The target is a DUF3024 domain-containing protein from Vibrionaceae.

Target sequence: MTFSIEEKSDYEVAIKKLLENRAERAKSNGVDLGYRFKRHSIEIFECHPSELHEAGYFEFKVAKVTFVKTKQHWNIYRITGNLKWVSYRRCPGVVALNDALTVIEQDEDRLFWGVAC

Starting nanobody, numbered sequentially along the chain: QVQLQESGGGLVQAGGSLRLSCVASGRISSNIIMVWFRQAPGKERKFVAAILSHRVTLAESVKGRFTISRDNAKNTVHLQMNSLKPEDTAVYYCHSYDTSTKEHYWGKGTQVTVSS

Backbone model:
């Protein structure tokens, strides 16, 4: 099962609004922010342009949030050096997507974003 | 100015492992992307793996088999290559990109040959 078109639209608005400052800082350093929907997850990543890469950019994963329908909450994950998603220990889950995006935006432990973002 | 020196290439049978190293002449600061590229004879250079600070990305063709890491104390980046295939045969190049100065630096490359 995946998110509905209506859910994706609402989530896109939240993503753009709550990560706006990160997107502006990244852009000023030549980096774009991206996101994608996968099943009941939203993956957030940095796109670092490169003419040397076949796709035109390097993708560095930032965060994943997964909606757990049975618990009606969002799990928050960070990426490891082995490209494994692991629970964010400081705040593993929240009820509202906006709260999850705020936790990611604030990045209190400096585990999500690179220095350019 | 950054100078890069690769090592660790060689001949290995399919299914084997190799560990490449790239030593930088200076500190690898948090705004430097360290990259491994590879180029097979007669083919275009292709991305393999990159590391920026502690964050990594891998080409799809090597996910699950290759790991990239860094040793800040030695200004070194490693590419651990497991489950090697003949298709991995190439010259492997270390590359650094300083995102603040926009400068690119290349190593001379190290040959990896995977025999069937």
């Amino acid at each position: 099962m995946t998110f509905s078109i209506e859910e994706k639209s609402d989530y896109e608005v939240a993503i753009k609004k709550l990560l706006e400052n990160r997107a502006e800082r990244a852009k000023s350093n030549g980096v774009d922010l991206g996101y994608r929907f996968k099943r009941h997850s939203i993956e957030i990543f940095e796109c670092h342009p490169s003419e040397l890469h076949e796709a035109g950019y390097f993708e560095f994963k930032v965060a994943k949030v997964t909606f757990v329908k049975t618990k009606q909450h969002w799990n928050i994950y960070r990426i490891t050096g082995n490209l494994k998603w692991v629970s964010y220990r400081r705040c593993p889950g929240v009820v509202a997507l906006n709260d999850a995006l705020t936790v990611i935006e604030q990045d209190e432990d400096r585990l999500f974003w690179g220095v350019a973002c | 100015q950054v100078q890069l020196q690769e090592s660790g290439g060689g001949l290995v049978q399919a299914g084997g492992s190799l560990r490449l190293s790239c030593v930088a002449s200076g500190r690898i600061s948090s705004n430097i992307i360290m990259v491994w590229f590879r180029q097979a004879p007669g083919k275009e250079r292709k991305f393999v793996a990159a590391i920026l600070s502690h964050r990594v990305t891998l080409a799809e063709s090597v996910k699950g088999r290759f790991t990239i890491s860094r040793d800040n104390a030695k200004n070194t980046v490693h590419l651990q290559m497991n489950s090697l295939k003949p298709e991995d045969t190439a010259v492997y190049y270390c590359h650094s990109y300083d995102t603040s100065t926009k400068e690119h630096y290349w190593g001379k490359g190290t040959q990896v040959t995977v025999s069937s």

Every structure and every change in binding described here was predicted by a computational model, and none was measured.

## Trial 1: A50T + V56H

We began in the binder's CDR2, where A50 rested against the target's F58, and V56 against its G81 and L83. With both swaps, the modelled interaction got much weaker. No reliable binding pose emerged, so we can only suspect that larger, more polar side chains fitted these nonpolar spots poorly. The starting nanobody remained the parent sequence.

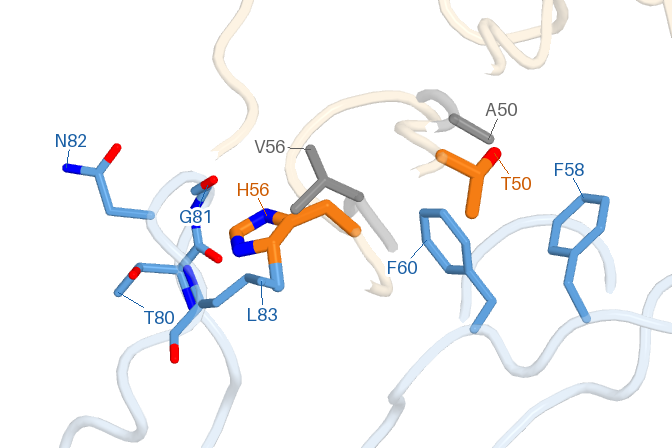
A50T + V56H near target F58, F60, G81 and L83, with old side chains in gray, new ones in orange and target residues in blue. Each close-up shows one of several predicted models, with close polar atoms joined by dashes; a bond that most other predictions lack is treated as absent in the text.

## Trial 2: I51V + T57M

Also in CDR2, I51 only grazed the target's F60, while T57 lay on target F58 and F60 and hydrogen-bonded to the backbone of E59. This pair weakened the modelled interaction sharply and was dropped. The binder could not be placed with confidence. Methionine lacks threonine's hydroxyl, so a lost backbone bond is one possible cause.

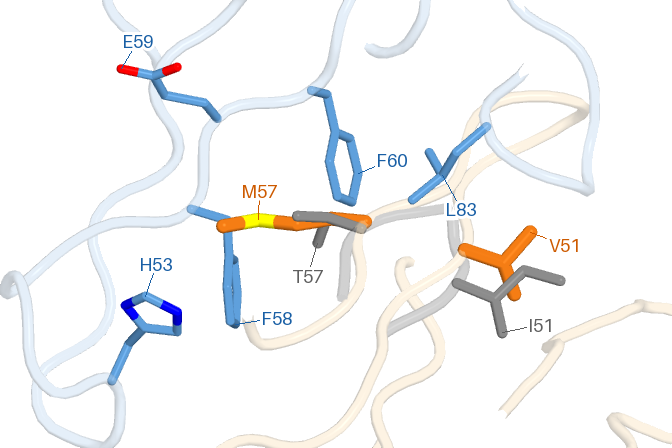
I51V + T57M near target F58, E59 and F60.

## Trial 3: N31V + V35M

In CDR1, N31 had no lasting contact, and V35 leaned on the target's F58. The modelled interaction came out far weaker, and the parent sequence stood. Binder V31 made no steady contact either, and M35 still met target F58. Neighbouring contacts shifted, with binder H95 leaving target L52. Perhaps the longer methionine nudged the binder aside, though the contacts hardly explain so large a loss.

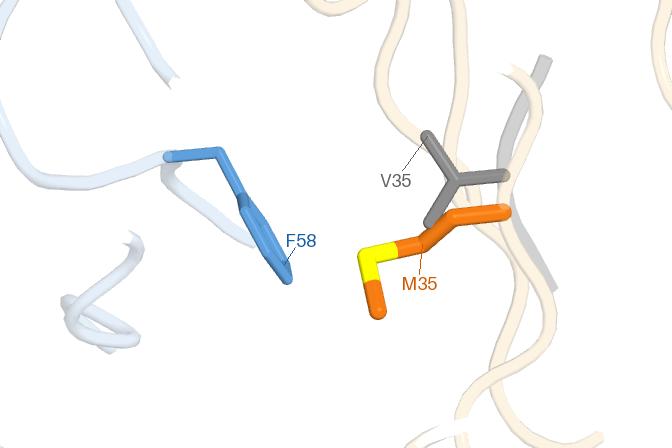
V35M beside target F58.

## Trial 4: A50I + R55Y

Binder A50 sat on target F58, and R55 in CDR2 both formed a salt bridge with target E46 and lay against F60. A large drop in the modelled interaction ruled this pair out. There was no trustworthy pose to inspect. Tyrosine cannot make a salt bridge, and isoleucine may crowd a space suited to alanine, so either swap could have been responsible.

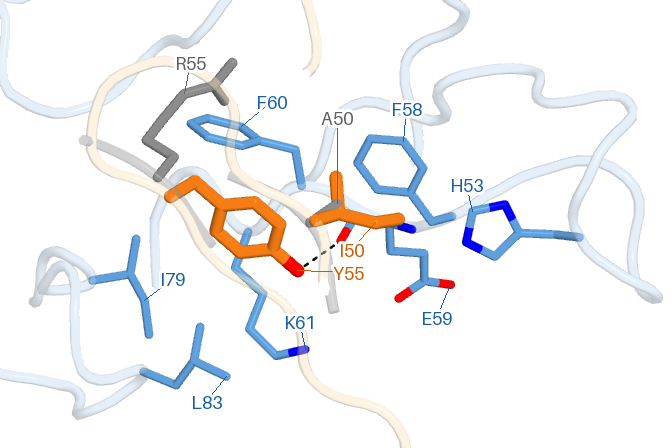
A50I + R55Y near target F58, F60 and K61.

## Trial 5: I33V + R55D

I33 in CDR1 touched the target's H48 and F60, and R55 paired with its E46. Here the modelled interaction became much weaker, leaving the parent sequence in place. The pose was again uncertain. Aspartate would put a negative charge near the target's glutamate, and valine would offer the rings less surface, both plausible penalties.

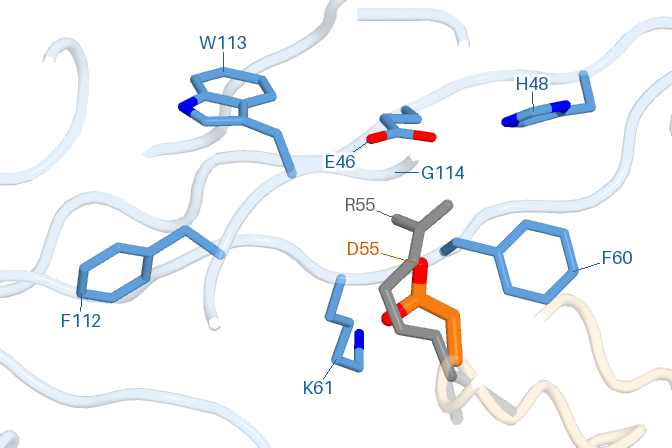
R55D near target E46, H48 and F60, with the variant laid onto the earlier design's pose.

## Trial 6: I33P + L58R

Binder I33 covered target H48 and F60, while L58 in CDR2 met target L83. Together the swaps made the modelled interaction far weaker, and neither was kept. P33 had no stable contact, although R58 still reached target L83 and binder R55 picked up target F112 and W113. Losing the packing on the rings probably mattered, as might placing a charge beside a leucine.

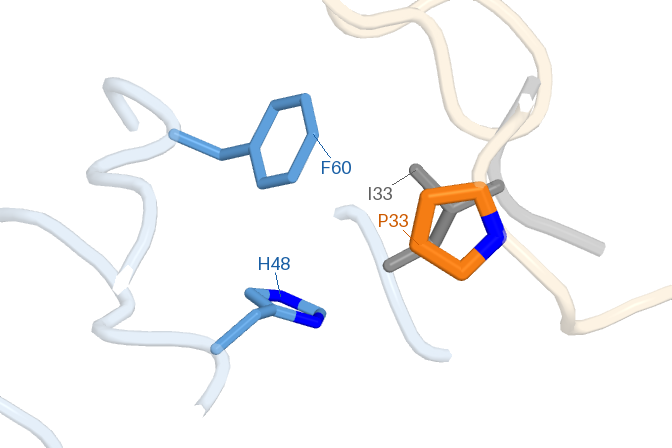
I33P beside target H48 and F60.

## Trial 7: S30D + H54F

S30 in CDR1 only brushed the target's V115, and H54 in CDR2 only brushed its G81. The modelled interaction got stronger, and this variant became the parent sequence. D30 now rested on target V115, and F54 on target L111. Both had turned marginal contacts into firmer ones with nonpolar loop residues, which may explain the gain, but neither swap was tested alone.

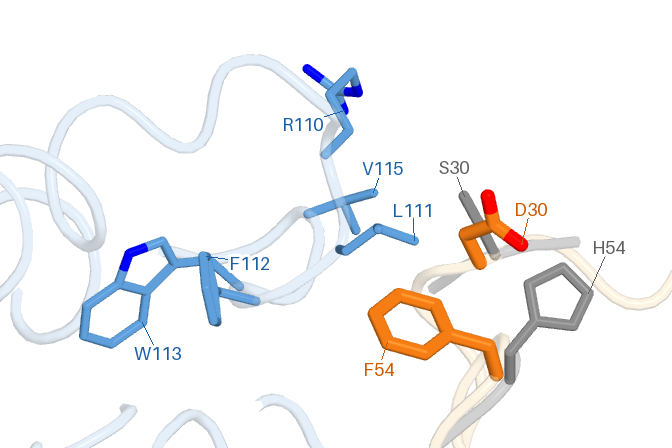
S30D + H54F near target L111 and V115.

## Trial 8: N31S + F54D

Binder N31 skimmed target V115, and the newly adopted F54 lay on target L111. The modelled interaction was essentially unchanged, so we kept the parent sequence. S31 had no steady partner and D54 only grazed target G81, while binder R55 gained a hydrogen bond to the backbone of target K61. Either the phenyl ring contributed little or that bond made up for it.

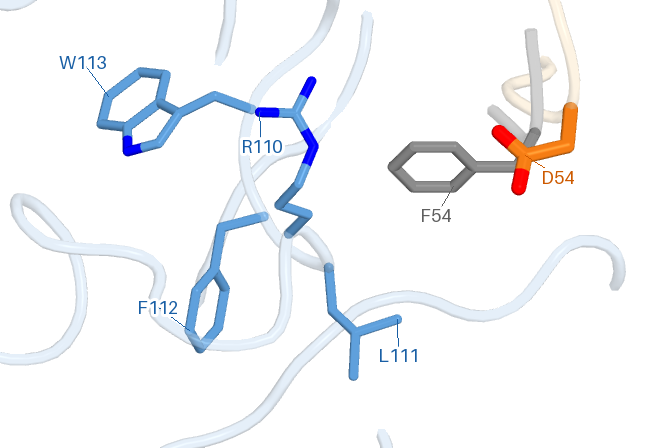
F54D near target L111, F112 and W113.

## Trial 9: I33F + L58F

Phenylalanine replaced binder I33, which touched target H48 and F60, and binder L58, which touched target L83. The result was a much weaker modelled interaction, and both swaps were discarded. The new rings kept the old partners, and F33 added target F58. However, binder D30 left target V115 and binder L52 left target H48, suggesting that the extra bulk displaced neighbours.

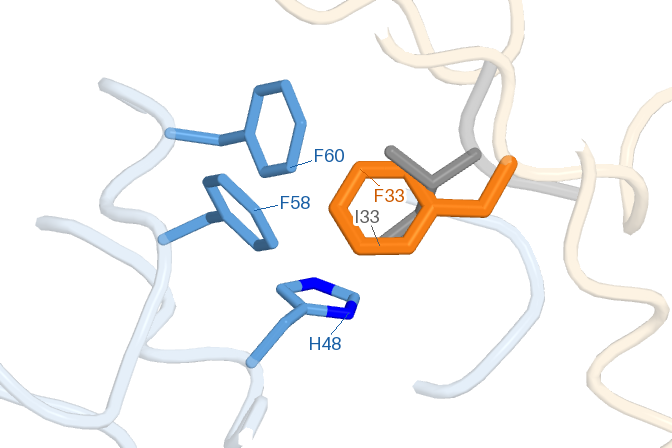
I33F among target H48, F58 and F60.

## Trial 10: T57A + H104R

Binder T57 bonded to the backbone of target E59 and touched F60, while H104 in CDR3 lay against target L52. The modelled interaction weakened greatly, and the parent sequence stayed. A57 kept the F60 contact but lost the bond, and R104 had no lasting partner. Binder V35 also left target F58, and binder K63 came near the like-charged target K61. The missing hydrogen bond was thus one of several likely costs.

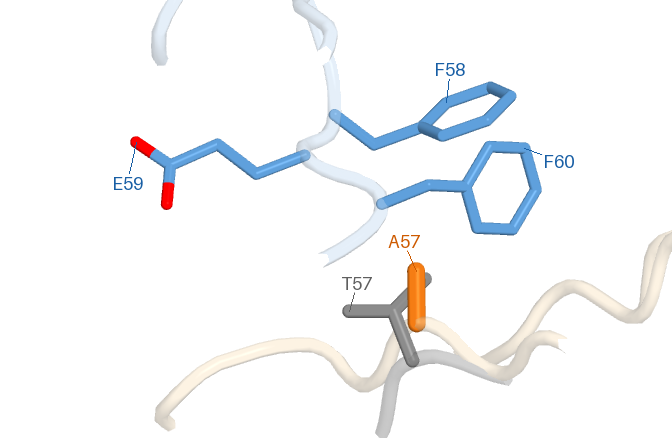
T57A beside target F58, E59 and F60.

## Trial 11: Y97Q + S100L

In CDR3, Y97 made only glancing contact with target P49, and S100 had no steady partner. These swaps strengthened the modelled interaction and gave us a new parent sequence. Q97 hydrogen-bonded to the backbone of target P49, and L100 settled on target N29 and A116. Binder T99 also reached target H48, and binder K102 and R55 bonded to the backbones of target N29 and K61, respectively, though D30 left target V115. A more fully engaged CDR3 probably explains the gain.

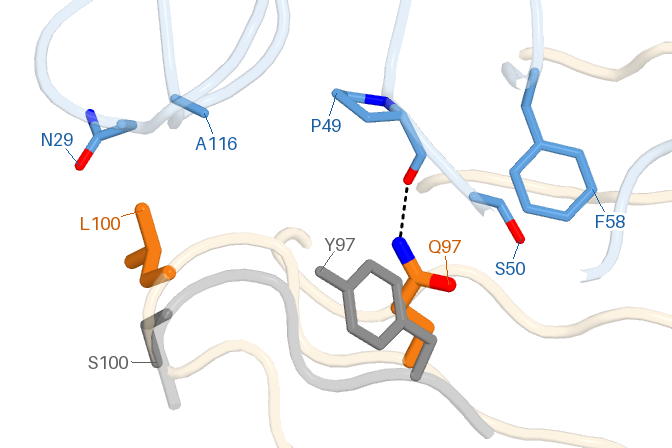
Y97Q + S100L near target N29, P49 and A116.

## Trial 12: L52W + H95L

The binder's L52, in CDR2, touched target H48 and F60, and its H95, in CDR3, touched the target's own L52. The modelled interaction got weaker, so the pair was set aside. L95 kept its partner, and W52 spread onto target V31, E46, G114 and V115. Meanwhile binder R55 traded its E46 salt bridge and K61 bond for backbone bonds to target L111 and F112, and binder A50 left target F58. The tryptophan seems to have gained surface by displacing the arginine.

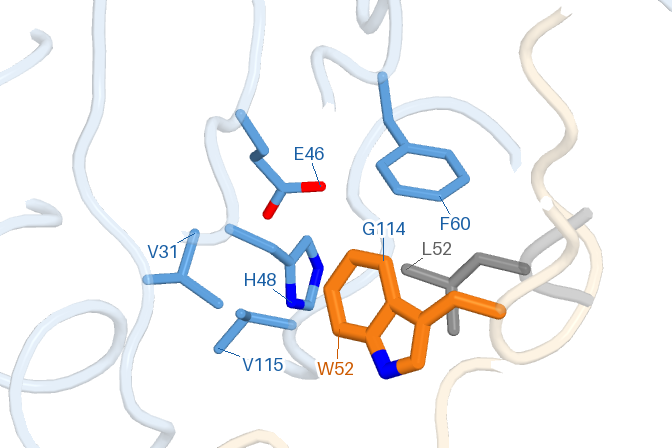
L52W among target V31, E46, H48, F60 and V115.

## Trial 13: I51L + L100P

Binder I51 was just within reach of target F60, while L100 lay on target N29 and A116. This time the modelled interaction weakened, and the parent sequence held. L51 behaved like the isoleucine, but P100 only skimmed N29. Binder T99 lost target H48 and K102 lost its bond to N29, although Q97 found target S50. Proline's constrained backbone may have reshaped CDR3.

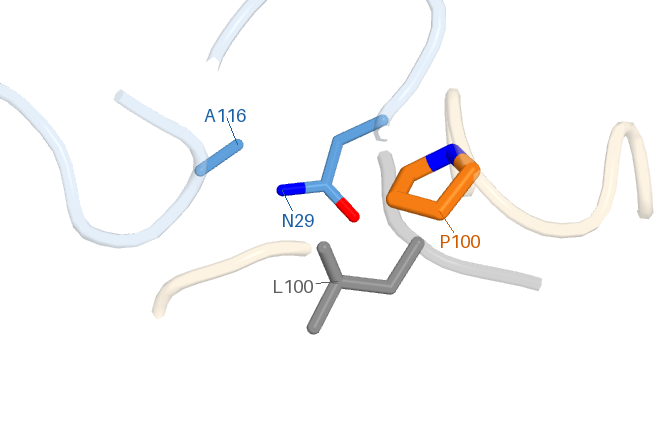
L100P near target N29 and A116.

## Trial 14: F54L + K102S

Binder F54 rested on target L111, and K102 in CDR3 bonded to the backbone of target N29. The modelled interaction ended up far weaker, and we carried neither swap forward. L54 only grazed target G81, S102 made no steady contact, and binder R55 left target I79. Since removing the ring had been tolerated in trial 8, suspicion falls more on serine, which is probably too short to replace the lysine.

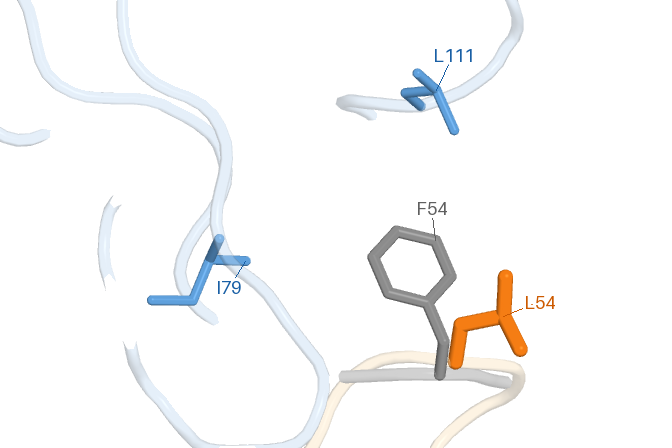
F54L near target I79 and L111.

## Trial 15: N31Y + F54D

Binder N31 lightly touched target V115, and F54 sat on target L111. Little changed in the modelled interaction, and the parent sequence was retained. Y31 covered target V115 and A116, while D54 only brushed G81. Other contacts were exchanged, with binder D30 regaining V115 but L100 losing A116 and T99 losing H48. Gains and losses may have cancelled, and the ring at position 54 again looked dispensable.

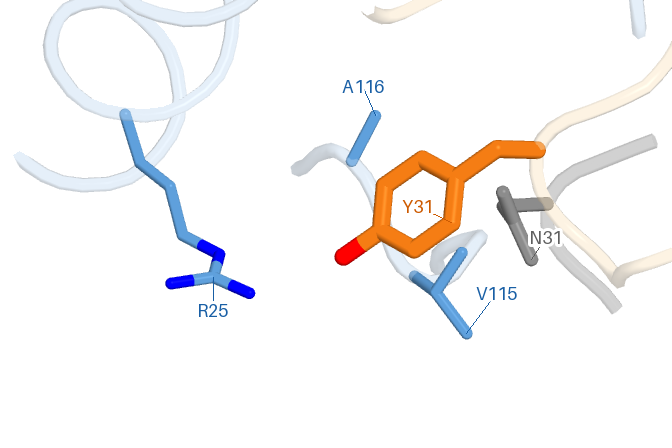
N31Y near target V115 and A116.

## Trial 16: R55K + K102H

Binder R55 paired with target E46, lay along F60 and I79, and bonded to the K61 backbone, while binder K102 bonded to target N29. A weaker modelled interaction left the parent sequence unchanged. K55 kept F60 and K61 and reached target V62, F112 and W113, but made no salt bridge. H102 had no lasting contact, and binder T99 and L100 lost target H48 and A116. Positive charge alone apparently could not preserve the bridge, though the loosened CDR3 may share the blame.

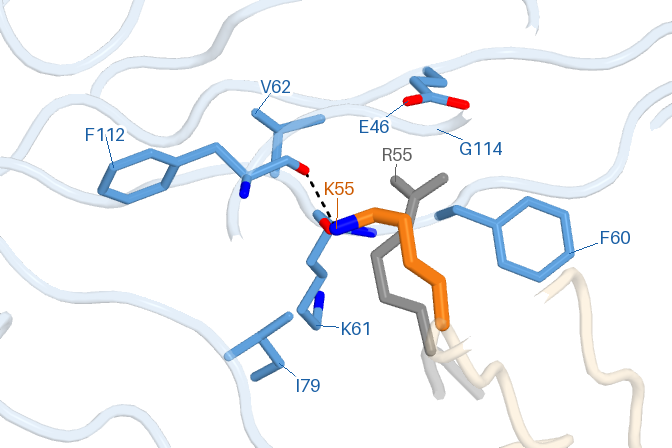
R55K near target E46, F60, K61 and F112.

## Trial 17: T57D + T99V

Binder T57 bonded to the backbone of target E59 and touched F60, while T99 in CDR3 met target H48. The modelled interaction grew stronger, making this the parent sequence. D57 kept the backbone bond, added a hydrogen bond to target H53, and lay against F58 and E59. V99 stayed on H48, and binder I33 gained target F58, although H95 lost target L52 and Q97 lost its bond to P49. The added bond and a more hydrophobic partner for H48 could both have helped.

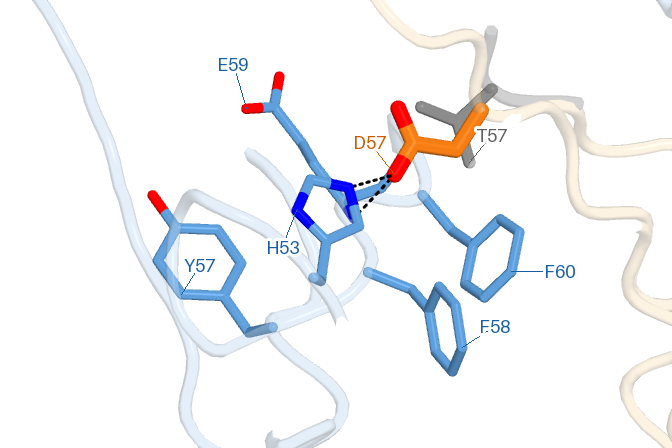
T57D near target H53, F58 and E59.

## Trial 18: D57Y + V99L

Binder D57 was hydrogen-bonded to target H53 and the E59 backbone, and V99 rested on target H48. With these swaps the modelled interaction got far weaker, and the parent sequence stood. L99 still met H48. The binder's Y57 lay across target F58, E59 and F60 but made neither bond, while binder A50 left F58 and R55 lost its bond to target K61. Bulk was probably a poor substitute for short-range hydrogen bonding.

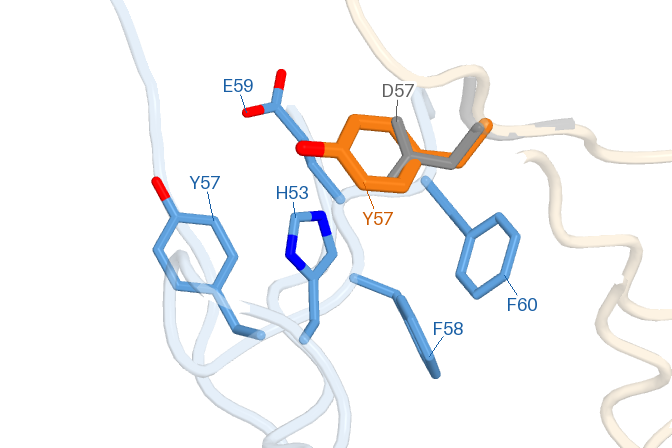
D57Y near target H53, F58, E59 and F60.

## What this target wants

The best design came from trial 17 and carried S30D + H54F + T57D + Y97Q + T99V + S100L. Its modelled interaction was much stronger than that of the starting nanobody, and its interface was predicted with confidence.

Final sequence: QVQLQESGGGLVQAGGSLRLSCVASGRISDNIIMVWFRQAPGKERKFVAAILSFRVDLAESVKGRFTISRDNAKNTVHLQMNSLKPEDTAVYYCHSQDVLTKEHYWGKGTQVTVSS

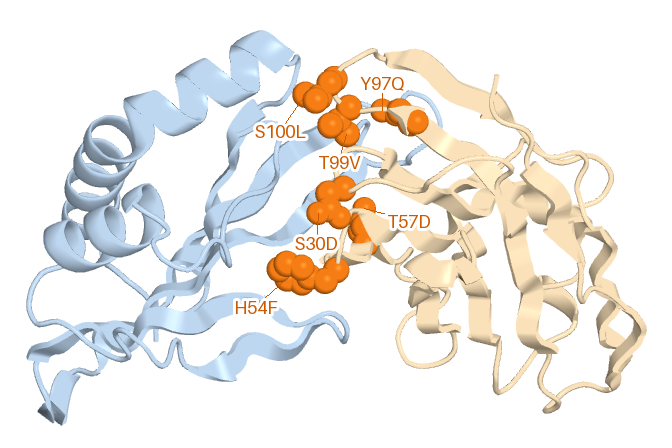
The whole final complex, with the target in pale blue, the binder in pale orange and side chains that differ from the start as orange spheres.

Because swaps came in pairs, lessons about single positions remain inferences. The predictions favored compact nonpolar side chains over the target's F58 and F60, supplied by binder I33, V35, A50 and L52. Binder V56 and L58 covered target L83, while framework F37, F47 and W106 met the loop holding target L52 and H53.

Around that core, they favored arginine at binder position 55 to pair with target E46, and a short hydrogen-bonding residue at 57, with aspartate reaching both target H53 and the E59 backbone. In CDR3, they favored valine at 99 on target H48, leucine at 100 on target A116, and lysine at 102 for the backbone of target N29. Binder positions 31 and 54 appeared more forgiving.

The predictions argued against extra bulk at binder positions 33, 35, 50 and 52, proline at 33 or 100, and swaps that gave up the polar bonds at 55, 57 or 102. Touching more of the target did not strengthen the modelled interaction when those anchors were displaced.